# Fitting a minibinder to an HxlR family regulator

The starting design is a 67-residue, three-helix minibinder modelled against an HxlR family transcriptional regulator from Burkholderiaceae.

Starting design: SEQLERVEDALPGFDVLAERRLGSPKIADRVVDAFVEKVRRGEVEFFDDDEALFEQIEEYIDEWKRR

Target: MLHGIMTTNASDPRTCSIASTLSLIGEKWTILILRDVFHGVTRFDDFLRRLECSPAVLSARLRTLTDAGLLRKVGYREPGERERFEYRPTRAAVDLLPVLVGLMQWGDCHMAPDGGPVEIRSRANGKLVRAALVDEDGAEVSPRDMQVIPVQKRAGG

Predicted starting complex, target first:
């Protein structure tokens, strides 16, 4: 029996890296914005058409993502119009791709009995791409073989 | 000012609302710019709440249309 999982967490929830990440992207609309960014969506009107949230909610979420350094605003101007802005991903946002792919894989497996609507493939060779656990040499690790070991820090002395 | 920074961050949303309601990007730009100028002059009161801010621009667009 997994007694440690059934009792209590020993660490402050705000110091957990997963909890810290969720404090930033744990809202439904934030994750869906990031999904659409990786589909190439950059403009407010396009986000609004794809999402069922209000303009105020969308504006607030985009500001949060920009302030957090996951998006950056890029200016553009049509002739005779005021400068407008697009939202583009930063390297920090790109680092979330494996998380988004993992969410998609889980949803495809557990919530889509006929399979998911999209595939992710390598541009280089056309092969399917999936998220997986890998060790330091890049070899895939079975969940059965994974263990969680707390990191301990020592005071200098 | 913090009010002006919040308004500037919301401009993409203002632009979309104005373009949809007014049907012309150039007219929308004029209306949004006029609203931003009213904020700069202190003639618009809003809270630190994007919903309240968006309600005010929607009302301003509606008033513009009635003229």
């Amino acid at each position: 029996m997994l007694h440690g999982i059934m009792t209590t967490n020993a660490s402050d929830p705000r110091t957990c890296s997963i909890a810290s990440t969720l404090s930033l992207i744990g809202e439904k609309w934030t994750i869906l914005i990031l999904r659409d960014v990786f589909h190439g969506v950059t403009r407010f009107d396009d986000f609004l058409r794809r999402l069922e949230c209000s303009p105020a909610v969308l504006s607030a979420r985009l500001r949060t993502l920009t302030d957090a350094g996951l998006l950056r605003k890029v200016g553009y101007r049509e002739p005779g119009e005021r400068e407008r802005f697009e939202y583009r991903p930063t390297r920090a946002a790109v680092d979330l791709l494996p998380v988004l792919v993992g969410l998609m894989q889980w949803g495809d497996c557990h919530m889509a009995p006929d399979g998911g609507p999209v595939e992710i493939r390598s541009r280089a060779n056309g092969k399917l791409v999936r998220a997986a656990l890998v060790d330091e040499d890049g070899a895939e690790v079975s969940p059965r073989d994974m263990q969680v070991i707390p990191v301990q820090k020592r005071a200098g002395g | 000012s913090e009010q002006l920074e919040r308004v500037e961050d919301a401009l993409p949303g203002f632009d979309v609302l104005a373009e949809r309601r007014l049907g012309s990007p150039k007219i929308a730009d004029r209306v949004v710019d006029a609203f931003v100028e009213k904020v700069r002059r202190g003639e618009v009161e809003f809270f630190d709440d994007d919903e309240a801010l968006f309600e005010q621009i929607e009302e301003y667009i509606d008033e513009w249309k009635r003229r």

Binder helix 1 lies across the target's F44, D45 and Y87. Helix 2 offers acidic side chains to target R82 and R84, and helix 3 meets the target helix running from P55 to R63. All structures and all shifts in binding described here are computed, and none has been checked by experiment.

## Helix 1 and the outlying positions

What does D to Y at position 9 do?

Predicted binding is weaker. On helix 1, binder D9 rests against target R63. Tyrosine keeps that contact and adds a hydrogen bond to target D67, but this may not repay the loss of a negative charge beside an arginine.

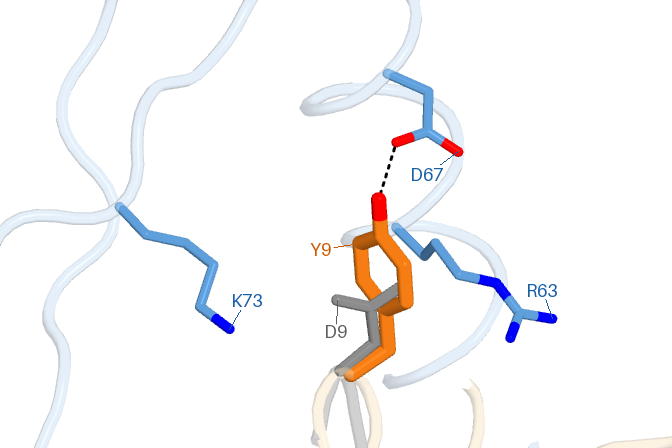
D to Y at position 9 near target R63, D67 and K73, with the old side chain gray, the new one orange and target residues blue. Only one of the repeated predictions is pictured each time, with dashes for its possible hydrogen bonds; only those that persist from model to model count as bonds in the text.

How do R to E at position 30 and Y to F at position 60 fare together?

The pair is predicted to be advantageous, and this becomes the best design so far. Neither position, on helices 2 and 3 respectively, consistently touches the target before or after, so the contacts do not explain the gain.

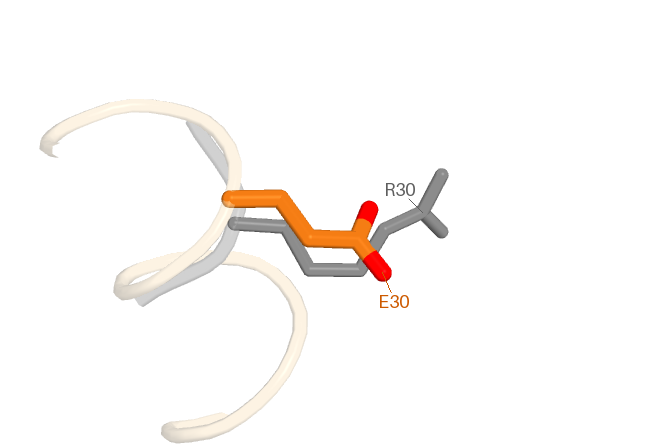
R to E at position 30, with no target residue close enough to draw.

## Helix 3 and positions off the interface

What follows from D to G at position 50?

Predicted binding is much weaker. Binder D50 sits against target A56 and A60 and hydrogen-bonds to S59 and the A60 backbone, whereas glycine only grazes A56. Contacts shift elsewhere too: binder D33 gains a salt bridge to target R82, while binder R20 loses its own to target D45. The aspartate probably helps hold the binder in register.

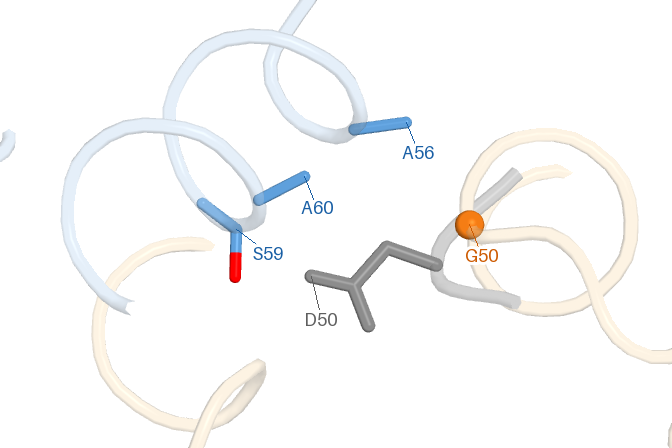
D to G at position 50, beside target A56, S59 and A60.

What about F to L at position 14 with F to P at position 46?

Predicted binding is stronger, and both mutations are carried forward. Neither the helix 1 site nor the loop site holds a contact with the target. Elsewhere, binder R6 and D9 gain backbone hydrogen bonds to target R63 and K73, and binder R20 settles against target L48, while some other helix 1 packing is lost. The helix may have reseated, though neither mutation can be credited alone.

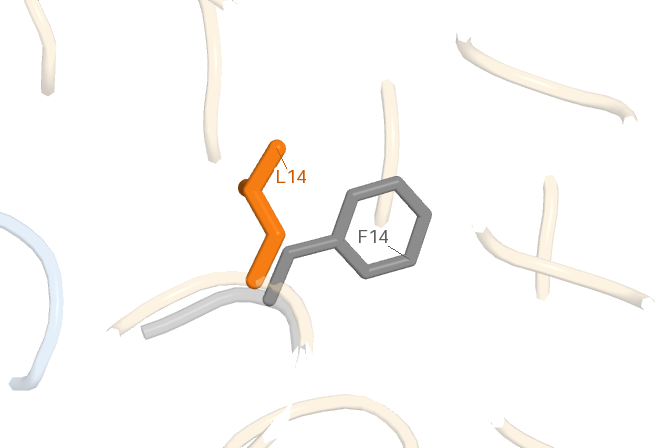
F to L at position 14, with no target residue within drawing range.

How does a candidate with D to N at position 29 and F to Y at position 54 compare?

It is predicted to bind far more weakly. Binder D29, on helix 2, forms salt bridges with target R82 and R84, while neutral asparagine merely leans on R82. Tyrosine keeps the contacts of binder F54 with target P55, A56 and S59. Lost charge pairing is a plausible cause, but the added hydroxyl could also cost something.

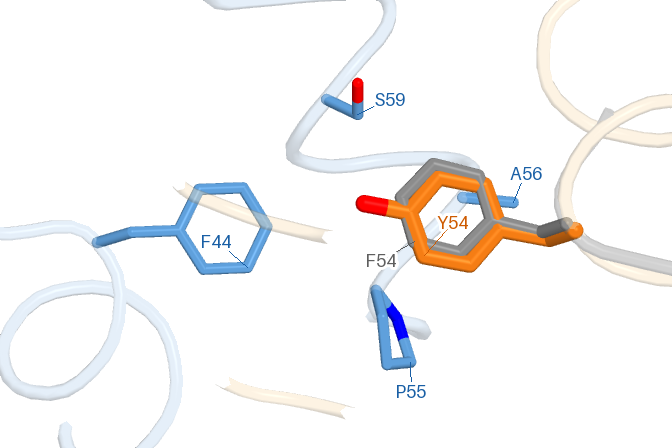
F to Y at position 54, among target F44, P55, A56 and S59.

Does V to I at position 44 change anything?

The mutation is predicted to be tolerated, with binding about the same, and it is not kept. This binder loop residue makes no lasting target contact with either side chain.

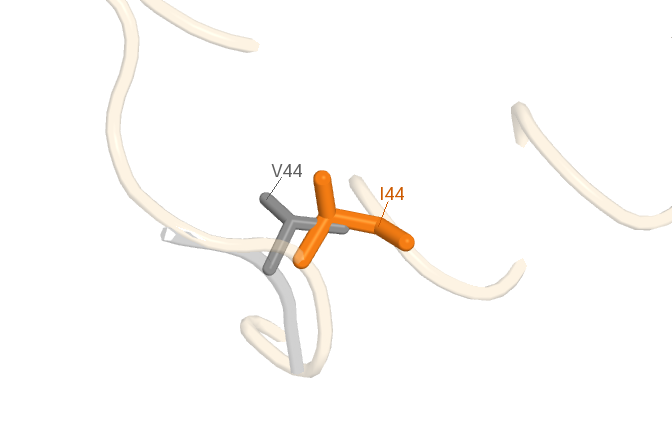
V to I at position 44, with no target residue near enough to show.

## Where helices 1 and 3 meet the target

What happens with D to S at position 15 and F to I at position 54?

The combination is predicted to be severely damaging. The candidate cannot be placed reliably on the target, so its contacts are unknown. Serine lacks the charge that pairs binder D15 with target R82 and R84, and isoleucine lacks the flat ring that covers target P55, A56 and S59. Either loss could matter.

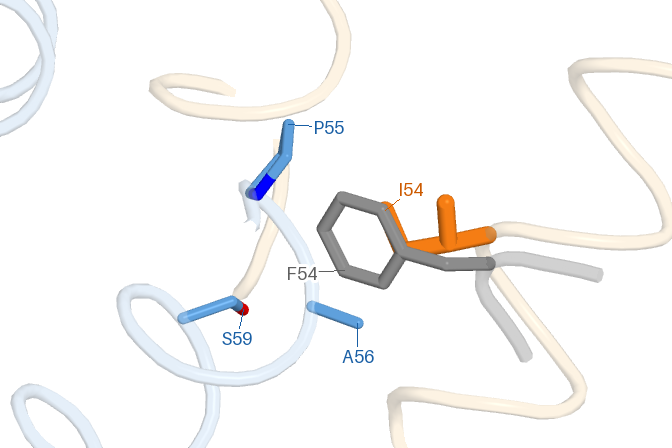
F to I at position 54, with target P55, A56 and S59.

And E to Q at position 8 with R to P at position 20?

Predicted binding falls sharply. Binder position 8 only brushes target K73 in either form. Proline gives up both the salt bridge from binder R20 to target D45 and the contact with target L48. Having no backbone NH, it may also disturb helix 1.

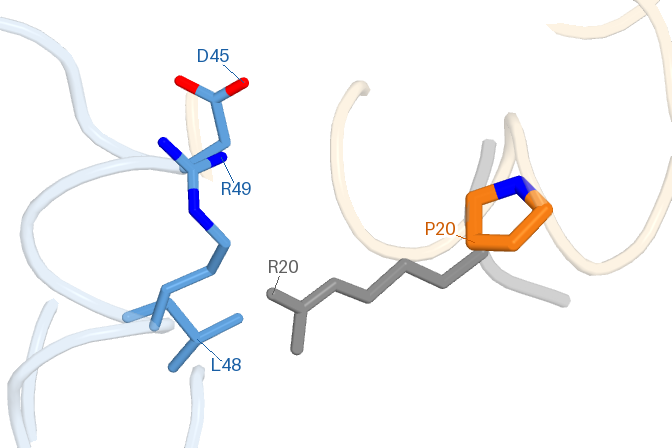
R to P at position 20, near target D45, L48 and R49.

What comes of V to A at position 16 plus D to V at position 50?

Modelled binding is much weaker. Alanine still touches target F44 and D45, as binder V16 does. Valine at position 50 reaches target A56 but loses the aspartate's hydrogen bonds to S59 and A60 and its salt bridge with R63. Together with the glycine result, this suggests a need for the carboxylate, although the smaller alanine may contribute.

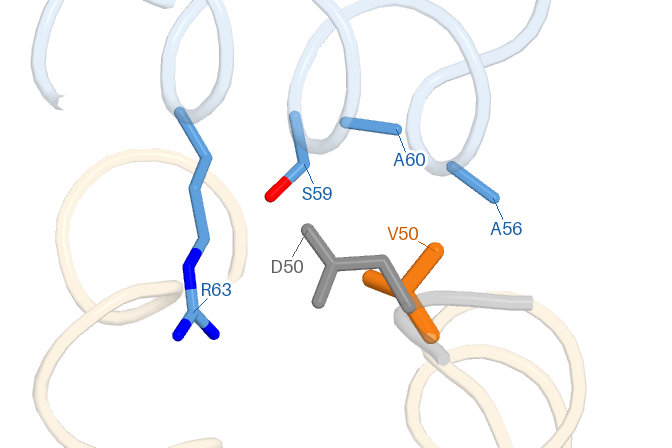
D to V at position 50, facing target A56, S59, A60 and R63.

Where do R to K at position 6 and F to I at position 54 lead?

They are predicted to be highly damaging, and no trustworthy bound arrangement emerges. Binder R6 makes a backbone hydrogen bond to target R63, and lysine at least preserves its charge. Suspicion falls more on the isoleucine, shared with the earlier candidate that could not be placed, but neither candidate isolates it.

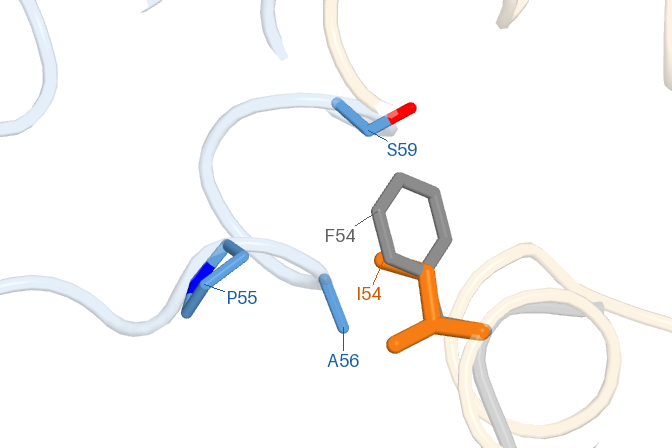
F to I at position 54, next to target P55, A56 and S59.

What does F to K at position 54 do alone?

Predicted binding is far weaker, and the binder's placement again becomes uncertain. Target P55, A56 and S59 form a small uncharged surface that seems to suit an aromatic ring much better than a flexible, charged chain.

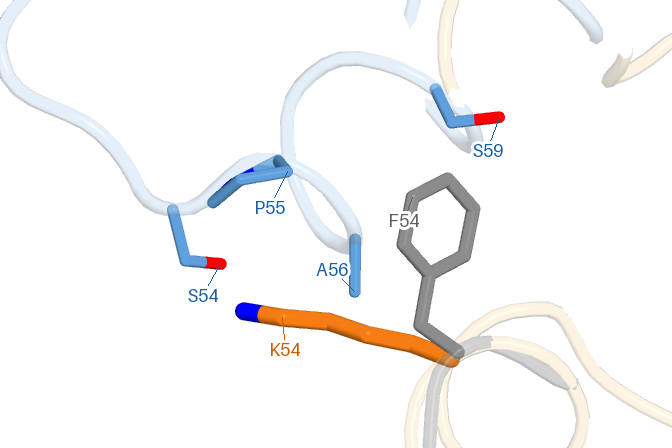
F to K at position 54, laid onto the earlier design's pose beside target S54, P55, A56 and S59.

## Along helix 1

How does R to L at position 20 turn out?

The candidate is predicted to bind more weakly. Arginine pairs its charged tip with target D45 and also lies against L48. Leucine cannot form the salt bridge and, although hydrophobic, scarcely reaches L48.

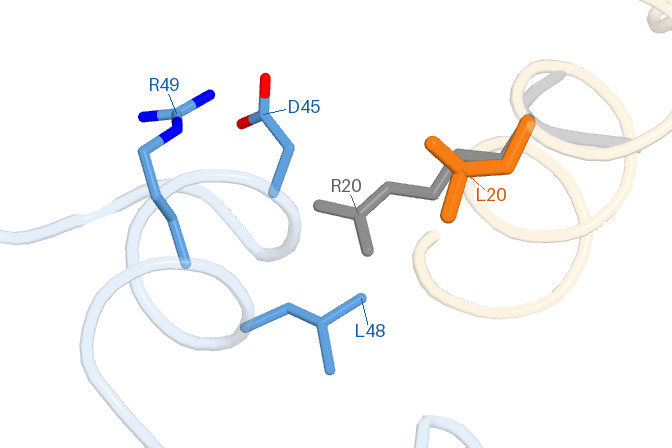
R to L at position 20, with target D45, L48 and R49.

What is the effect of D to W at position 15?

It is predicted to be damaging. Tryptophan rests against target R82, but the aspartate's salt bridges to R82 and R84 are gone. Extra surface apparently does not replace charge here.

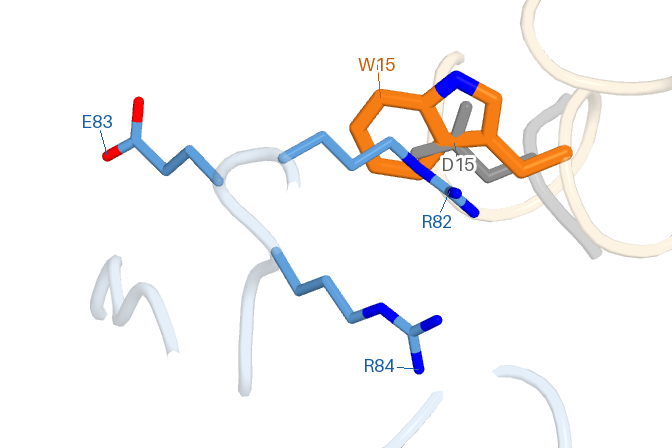
D to W at position 15, beside target R82, E83 and R84.

What if the mutation is D to L at position 9?

Predicted binding drops steeply. In the best design so far, binder D9 forms a salt bridge with target R63, despite the nearby acidic D67. Leucine touches R63 and keeps the backbone hydrogen bond to target K73, but the salt bridge disappears, as does binder R6's hydrogen bond to R63. As with tyrosine, removing the charge seems costly.

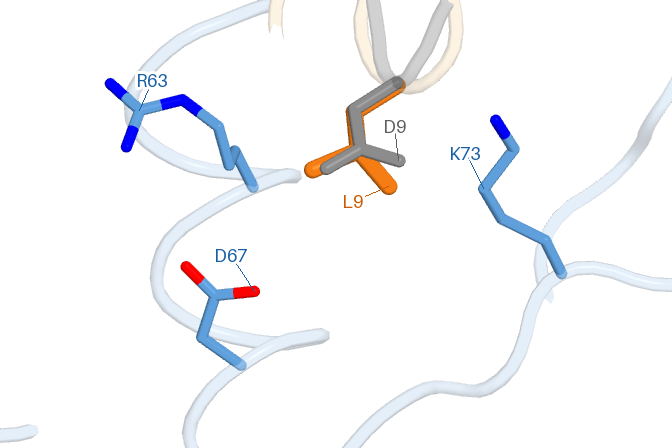
D to L at position 9, near target R63, D67 and K73.

How do R to E at position 6 and P to K at position 12 behave together?

Predicted binding is much weaker, with no dependable model of the complex. Binder P12 nestles among target F44, K73 and Y87, where lysine would bring bulk and a positive charge beside K73. That may be the trouble, but the change to binder R6, next to target R63, cannot be separated from it.

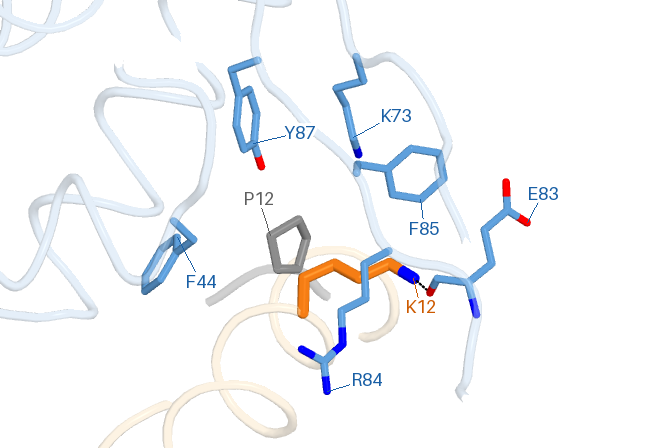
P to K at position 12, with target residues including F44, K73, F85 and Y87.

What about Q to L at position 3 with R to E at position 20?

The pair weakens predicted binding. Binder position 3 has no consistent target partner either way. Glutamate at position 20 loses the contacts with target D45 and L48, plausibly because it is shorter and carries the same charge as D45.

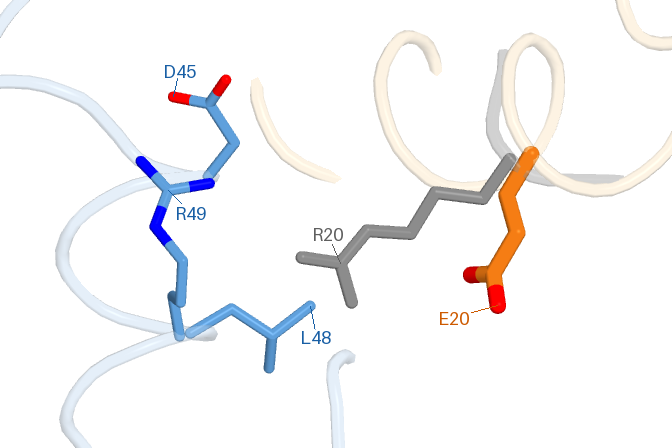
R to E at position 20, opposite target D45, L48 and R49.

## Helix 2 and the target loop

What does P to R at position 25 bring?

Predicted binding is stronger, and the mutation is kept. In the best design so far, binder P25 does not reliably reach the target. Arginine forms a salt bridge with target E81 and lies along R84, gains that appear to outweigh having two positive charges close together.

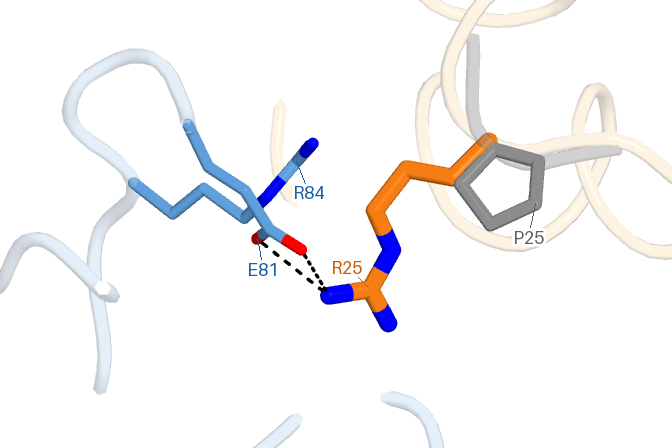
P to R at position 25, with target E81 and R84.

## The whole interface

This last candidate is the best overall, with a confidently modelled interface and much stronger predicted binding than the start. It carries F to L at position 14, P to R at position 25, R to E at position 30, F to P at position 46 and Y to F at position 60.

Final design: SEQLERVEDALPGLDVLAERRLGSRKIADEVVDAFVEKVRRGEVEPFDDDEALFEQIEEFIDEWKRR

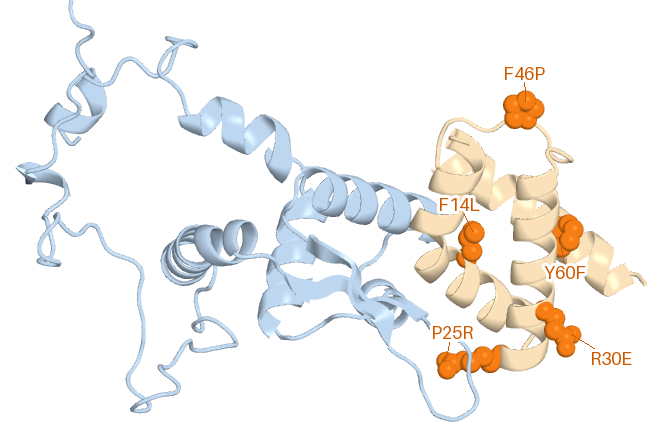
The final complex, with the target pale blue, the binder pale orange and side chains that differ from the start as orange spheres.

What does this target want from a binder?

The predictions favor matched charges around compact nonpolar contacts. Binder D15, D29 and D33 supply acids for the target's R82 and R84 patch. Binder D9 and D50 pair with target R63, and D50 also hydrogen-bonds to target S59 and A60. Long, positive side chains at binder positions 20 and 25 reach target D45 and E81. For packing, the models favor phenylalanine at position 54 over target P55, A56 and S59, and retain the small nonpolar binder residues P12 and V16 against target F44.

The predictions argue against trading salt bridges for hydrophobic bulk, stripping the carboxylate from position 50, or putting a charge at position 54 and perhaps 12. Positions away from the interface are also worth varying, since they can improve predicted binding without touching the target.